# Minibinder substitutions against Hyphomicrobiales ribonuclease H

The target was ribonuclease H from Hyphomicrobiales.

Target sequence: MSNEAIIFTDGACLGNPGPGGYAAVITIAGEEQVIVGRDRSTTNNKMEMTAAIKAIEAVPQGLPIVIHSDSQYVIKGATEWLRGWKAKGWRKADGKPVLNQDLWMQMDVLMVGRKITWKWVKGHAGHPENERADRLANWEAVRAAAGAGTDSTAVEAATA

Starting binder sequence: SDWEEDFRAGMRFIKRLAKEGNLEALKVSALLMLRFMAALGLGEEARRRLIAKIRESLERVAEAVKEGKSAEEIRELGRELLQ

Backbone model:
């Protein structure tokens, strides 16, 4: 039986710009799915956004989503800034283009017709799923720094 | 857990190397951290032993950086540590 999707995301970047990684831990009806990926040269904000995008893409239509992030940029962008950016043609108050506009346009399309609750969590505050997403994102950033290629991988959860 | 503080310390070091632009030390240290991640799949005693060796190896990279060793010297150290 379907329940809401519970999502924890995190992004990591070694330098800014620099090698980075992202992770999403998704739980639906007690079953866990893990999505990870990396980029040789990116930013922390891009990885945080990519984690959220990949997570939402992975959830079947019709399921409510509760998505947790420790990124104020992602939370405020999705809950406060996005509507205004769209109304102003993707320009900031000073007339300059919205940073990461392409990723925000992807997010906007993904959110259409979905019930999404965005929850900010304080990083490193002892929440197991947040800490796991943090470790996974950092592991991907390390792989990027060691010279591994860019990948996006869905991984089934370990039972332990 | 027994390894999480060591992991965080290694990640702090790598982030510092990236910020400083020390690319050779960053690559060597990232490769050492990949071994750290592989060690997490071992039994507890083997994991603790390998992580201790990785910590020591990272400390040697950190000392080489502090001493101002060249990229070539760090690359040679990396070959030794990663063999």
């Amino acid at each position: 039986m379907s329940n809401e999707a519970i999502i924890f995301t995190d992004g990591a970047c070694l330098g800014n710009p620099g090698p980075g990684g992202y992770a999403a831990v998704i739980t639906i009806a007690g079953e866990e799915q893990v999505i990870v990926g990396r980029d040789r040269s990116t930013t922390n904000n891009k990885m945080e956004m990519t984690a959220a995008i990949k997570a939402i893409e992975a959830v079947p239509q019709g399921l409510p989503i509760v998505i947790h992030s420790d990124s104020q940029y992602v939370i405020k962008g999705a809950t406060e800034w996005l509507r205004g950016w769209k109304a102003k043609g993707w320009r900031k108050a000073d007339g300059k283009p919205v940073l990461n506009q392409d990723l925000w346009m992807q997010m906007d399309v993904l959110m259409v017709g979905r019930k999404i609750t965005w929850k900010w969590v304080k990083g490193h505050a002892g929440h197991p799923e947040n800490e796991r997403a943090d470790r996974l994102a950092n592991w991907e950033a390390v792989r990027a720094a060691a010279g591994a290629g860019t990948d996006s991988t869905a991984v089934e959860a370990a039972t332990a | 857990s027994d390894w999480e503080e060591d992991f965080r310390a290694g990640m702090r070091f790598i982030k510092r190397l990236a910020k400083e632009g020390n690319l050779e030390a960053l690559k060597v240290s990232a490769l050492l951290m990949l071994r750290f991640m592989a060690a997490l799949g071992l039994g507890e005693e083997a994991r603790r032993r390998l992580i201790a060796k990785i910590r020591e190896s990272l400390e040697r990279v950190a000392e080489a950086v502090k001493e101002g060793k060249s990229a070539e010297e760090i690359r040679e150290l990396g070959r030794e540590l990663l063999q």

All structures and binding outcomes here were predicted by computation, and none was measured in an experiment.

## Round 1: F7Y

Phe7, in the binder's first helix, lay against the target's Asn138 and Trp139. Its substitution by tyrosine was predicted to boost binding, and this variant became the parent. Tyr7 kept the Trp139 contact but not the one with Asn138. Its hydroxyl may suit a partly exposed site, although the contacts did not explain the gain.

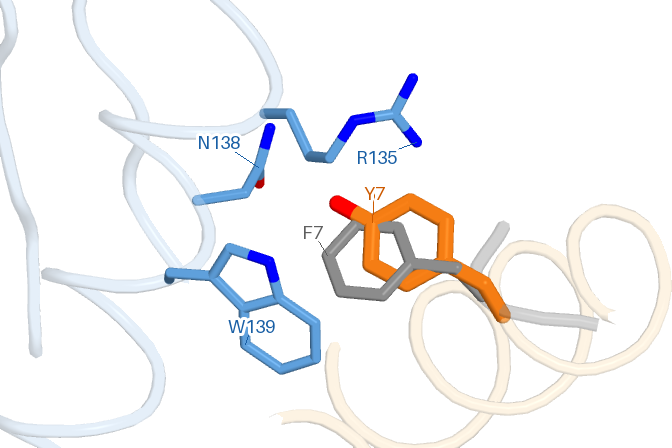
F7Y, with the old side chain in gray, the new one in orange, and target residues Arg135, Asn138 and Trp139 in blue. Here and below, any dashes link polar atoms that lie close in one sampled model; a bond that most other predictions lack is treated as absent in the text.

## Round 2: A30I

Isoleucine replaced Ala30, which faced the target's Ala145 and Ala146 from the binder's second helix. The variant was predicted to bind more weakly and was set aside. Ile30 touched the same alanines, and binder Lys15 gained a hydrogen bond to target Asn138. However, binder Leu26, Leu31 and Leu34 lost contact with target Ala145, Ala146 and Arg143, respectively. The larger side chain probably wedged the helices apart.

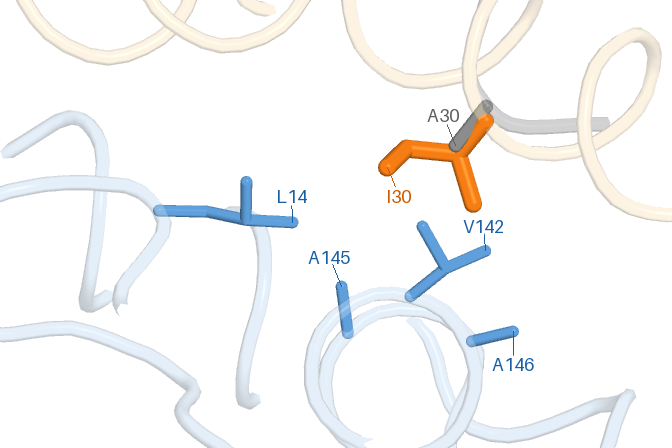
A30I beside target residues Leu14, Val142, Ala145 and Ala146.

## Round 3: M11T

Met11, which reached from the binder's first helix to target Asn138 and Val142, was changed to threonine. This was predicted to diminish binding sharply, so the parent stood. Thr11 had no lasting contact with the target. Short, branched and polar, it probably could not fill the space that methionine had occupied.

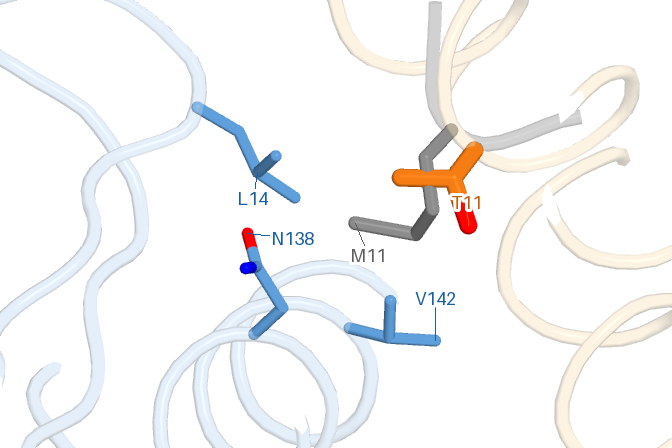
M11T with target residues Leu14, Asn138 and Val142.

## Round 4: L34P

Proline took the place of Leu34, a second-helix residue resting on the target's Val142, Arg143 and Ala146. The substitution was predicted to be severely damaging and was dropped. The variant could not be placed reliably on the target. Proline lacks the backbone amide hydrogen that helical hydrogen bonding needs, so it probably distorted this part of the binding face.

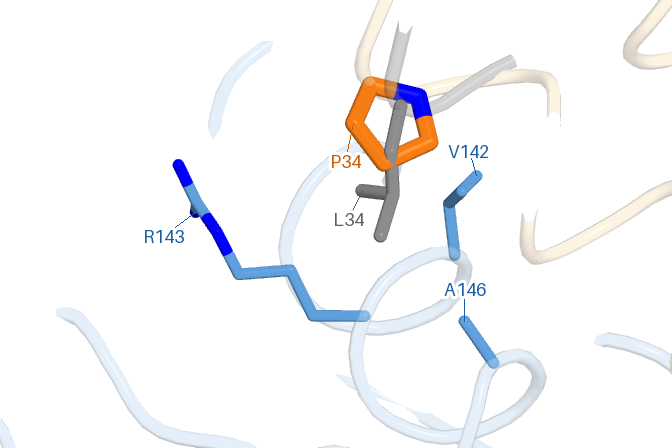
L34P laid onto the parent's pose, with target residues Val142, Arg143 and Ala146.

## Round 5: M11Q

Binder Met11, in contact with target Asn138 and Val142, was exchanged for glutamine. The variant was predicted to bind far more weakly, and methionine stayed. Gln11 only grazed the target's Leu14, Asn138 and Val142. Since glutamine is close to methionine in length, this result and the threonine one suggested that the site needs nonpolar character as well as reach.

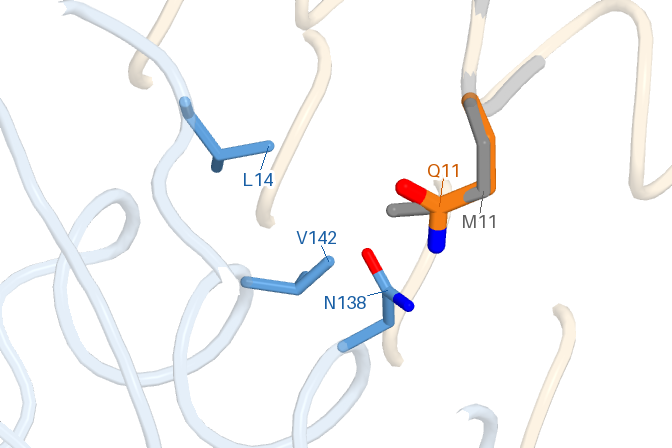
M11Q among target residues Leu14, Asn138 and Val142.

## Round 6: I14L

The binder's Ile14, in the first helix, touched Leu14 in a target loop. Changing this isoleucine to leucine was predicted to be advantageous, and I14L joined F7Y in the parent. The binder's new Leu14 still met target Leu14 and also reached target Val142. Moving the branch point farther from the backbone probably let it bridge the nonpolar surfaces of the target's loop and helix.

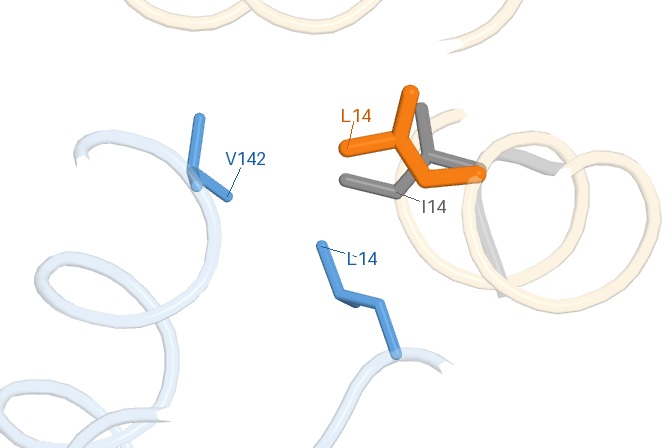
The binder's I14L substitution next to target residues Leu14 and Val142.

## Round 7: K27Y

Lys27, on the binder's second helix, lay against target Ala146 and was replaced by tyrosine. Binding was predicted to diminish, and the substitution was not kept. Tyr27 touched the target's Ala146 and Gly149, while binder Leu34 lost its contact with target Arg143. Accommodating the rigid ring may have loosened the packing farther along the helix.

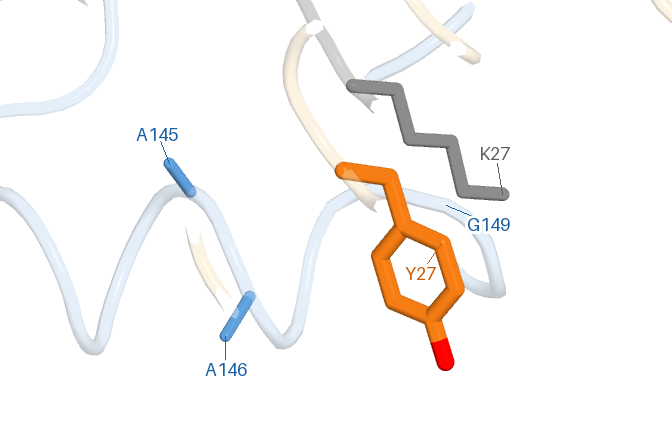
K27Y with target residues Ala145, Ala146 and Gly149.

## Round 8: L34I

Isoleucine was substituted for binder Leu34, which contacted target Val142, Arg143 and Ala146. The change was predicted to be tolerated, with no clear gain, and the parent was retained. Ile34 touched only Arg143. Nearby, binder Met37 moved from target Arg143 to Val142, and binder Met33 lost target Trp139. This repacking may have offset the losses, with isoleucine preserving the helix as proline could not.

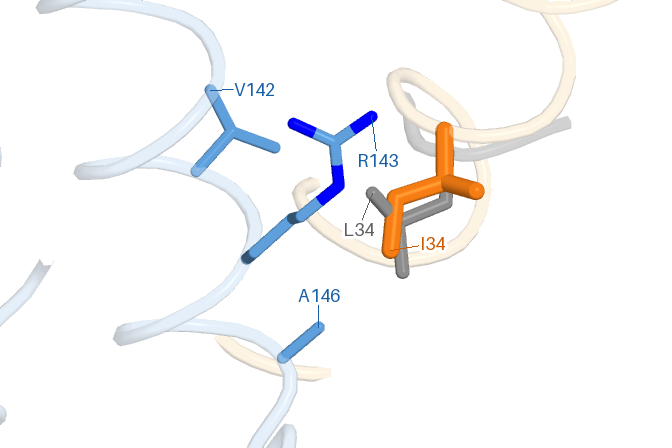
L34I beside target residues Val142, Arg143 and Ala146.

## Round 9: K15F

Lys15, in the binder's first helix, leaned on target Leu14. With phenylalanine there, predicted binding was essentially unchanged, so lysine remained. Phe15 touched the same target leucine. Binder Tyr7 gained a hydrogen bond to target Asn138, while binder Leu14 parted from target Val142, and these changes may have cancelled out.

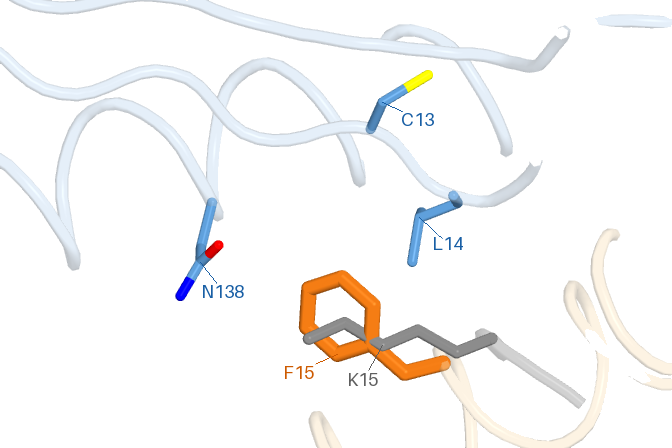
K15F with target residues Cys13, Leu14 and Asn138.

## Round 10: K27R

Binder Lys27, next to target Ala146, was changed to arginine. This was predicted to be neutral for binding and was not carried forward. Arg27 reached the target's Ala146 and Gly149, as tyrosine had, but cost no contacts elsewhere. A flexible, charged side chain seemed easier to accommodate here than an aromatic ring, and touching Gly149 brought no evident benefit.

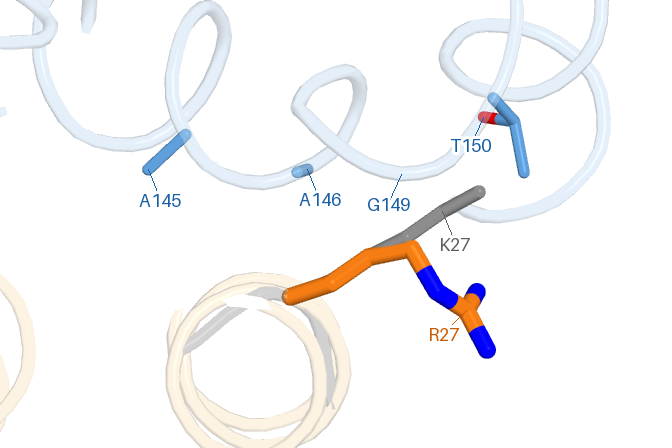
K27R with the parent laid onto the variant's pose, near target residues Ala145, Ala146, Gly149 and Thr150.

## Round 11: A30P

Proline replaced binder Ala30, which sat against target Ala145 and Ala146. The variant was predicted to bind much more weakly and was discarded. The binder took up a different pose, in which Pro30 merely brushed the target's Gln61 and Val109. Although small, proline probably bent or destabilized the second helix where it approached the target closely.

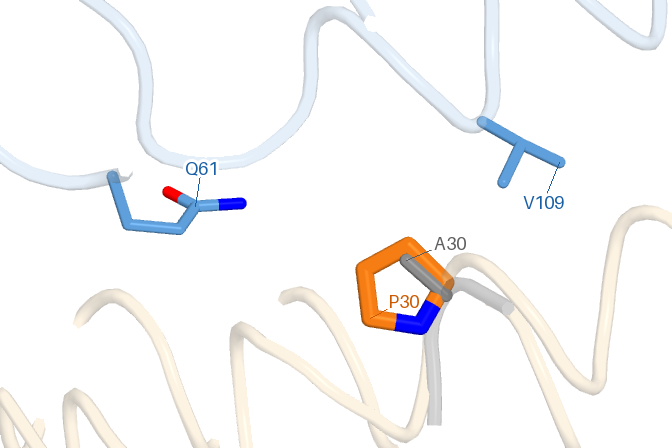
A30P with the parent laid onto the variant's pose, showing target residues Gln61 and Val109.

## Round 12: M37Q

Met37, in the binder's second helix, touched the target's Trp139 and Arg143. With glutamine in its place, the design was predicted to bind more tightly, and M37Q entered the parent alongside F7Y and I14L. Gln37 stayed against Trp139 and formed a hydrogen bond to Arg143. Its amide can accept a hydrogen bond from arginine's guanidinium group, which probably explains why an exchange that was unfavorable at binder position 11 helped here.

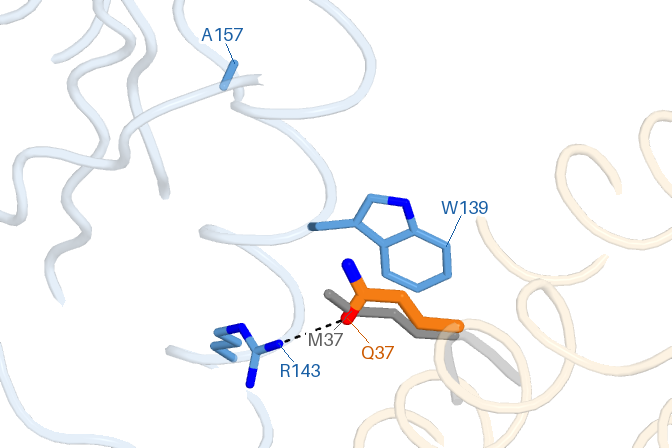
M37Q with target residues Trp139, Arg143 and Ala157.

## Round 13: K66A

Lys66, in the binder's third helix, had no persistent target contact and was shortened to alanine. Predicted binding stayed about level, and the parent was kept. Ala66 did not engage the target either, as expected for a position away from the binding face.

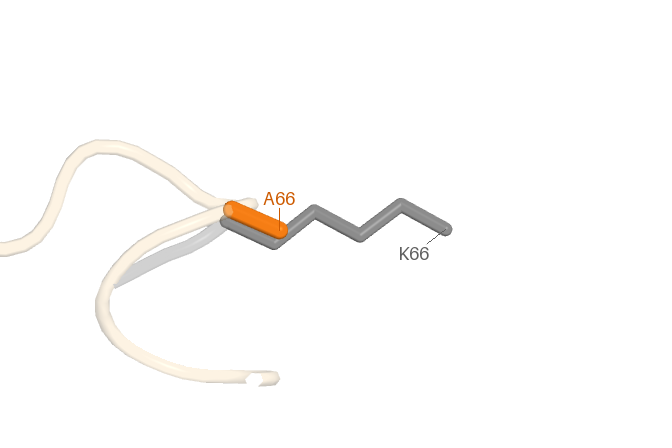
K66A, with no target residue near enough to be drawn.

## Round 14: L31K

Lysine was introduced at binder Leu31, a second-helix neighbor of target Ala146. The substitution was predicted to be tolerated without improving binding, so leucine stayed. Lys31 still touched Ala146. Its methylene groups could presumably supply that contact while the charged tip remained in solvent.

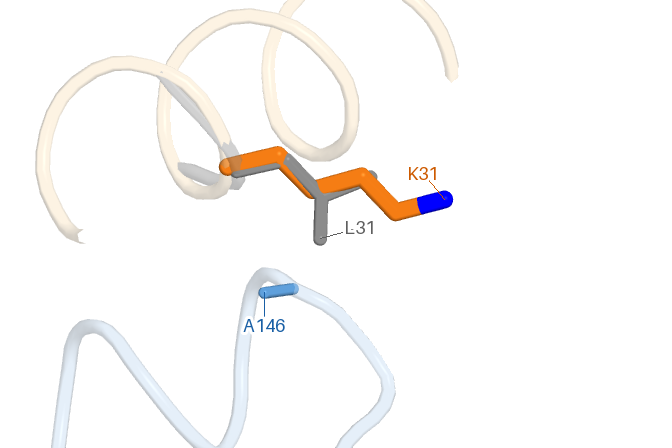
L31K next to target residue Ala146.

## Round 15: A18V

Ala18, which met target Leu14 from the binder's first helix, was enlarged to valine. The variant was predicted to bind about as tightly as the parent and did not replace it. Val18 touched the target's Leu14 and Pro19, but binder Leu26 lost Pro19 and binder Lys27 lost target Ala146. The added bulk appeared simply to redistribute the packing.

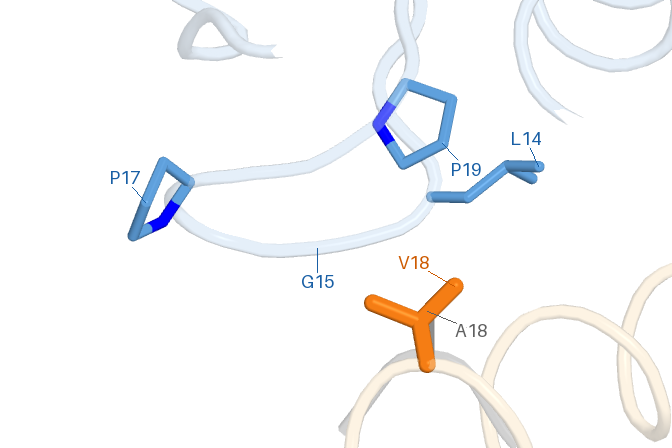
A18V with target residues Leu14, Gly15, Pro17 and Pro19.

## Round 16: A30I

Binder Ala30, still facing target Ala145 and Ala146, was changed to isoleucine in a parent that now included I14L and M37Q. The substitution was predicted to be strongly damaging and was rejected. Ile30 kept the alanine contacts, binder Lys15 gained a hydrogen bond to target Asn138, and binder Gln37 reached target Val142. However, binder Leu14 lost Val142, and binder Leu26 lost target Pro19 and Ala145. As in round 2, bulk at this tight spot probably displaced the surrounding residues.

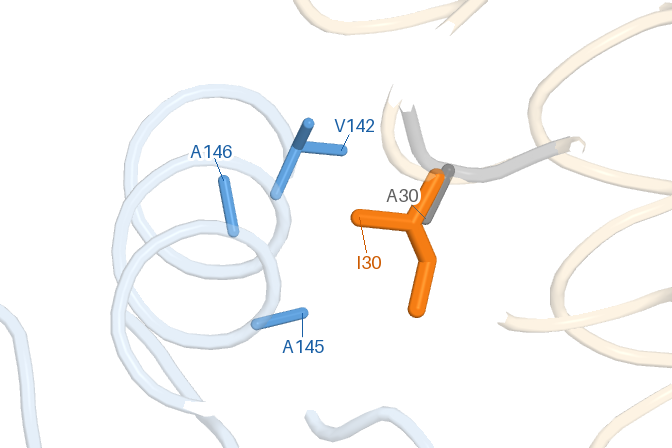
A30I with the parent laid onto the variant's pose, beside target residues Val142, Ala145 and Ala146.

## Round 17: M33Q

Glutamine replaced Met33, which lay on target Trp139 from the binder's second helix. This was predicted to diminish binding greatly, and methionine was retained. Gln33 made no sustained target contact, the binder shifted, and the salt bridge between binder Glu4 and target Arg135 disappeared. Methionine's nonpolar contact with the indole ring probably helped to hold the binder in position.

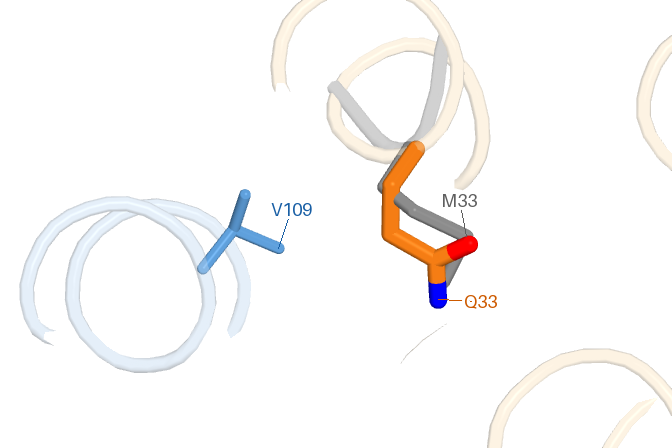
M33Q with the parent laid onto the variant's pose, showing target residue Val109.

## The design with F7Y, I14L and M37Q

The best design overall carried F7Y, I14L and M37Q. It was predicted to bind far more tightly than the starting binder, and its interface was modelled with confidence.

Final binder sequence: SDWEEDYRAGMRFLKRLAKEGNLEALKVSALLMLRFQAALGLGEEARRRLIAKIRESLERVAEAVKEGKSAEEIRELGRELLQ

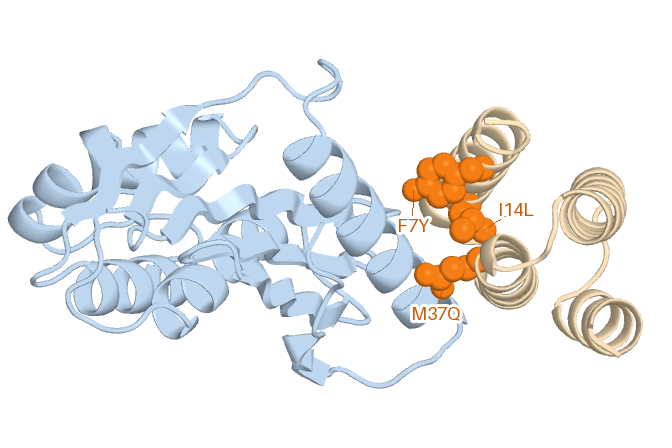
The whole final complex, with the target in pale blue, the binder in pale orange, and binder side chains Tyr7, Leu14 and Gln37 as orange spheres.

## What the target wants from a binder

The predictions favored two binder helices covering the target's helix from Arg135 to Ala146 and its loop at Leu14 and Pro19. Nonpolar binder residues carried the center: Met11 against target Asn138 and Val142, Leu14 between target Leu14 and Val142, and Met33 on target Trp139. Binder position 34 accepted leucine or isoleucine, while position 30 did best with a small alanine opposite target Ala145 and Ala146.

Polar groups were favored at binder Tyr7, beside target Trp139, and at binder Gln37, which hydrogen-bonded to target Arg143. Binder Glu4 paired with target Arg135, though it was never varied. Binder positions 15, 18, 31 and 66 tolerated the substitutions tried, and position 27 accepted lysine or arginine.

The predictions argued against polar replacements for the binder's Met11 or Met33, bulk at position 30, tyrosine at position 27 and proline within the second helix. They also gave no advantage to new contacts that came at the expense of packing elsewhere in the interface.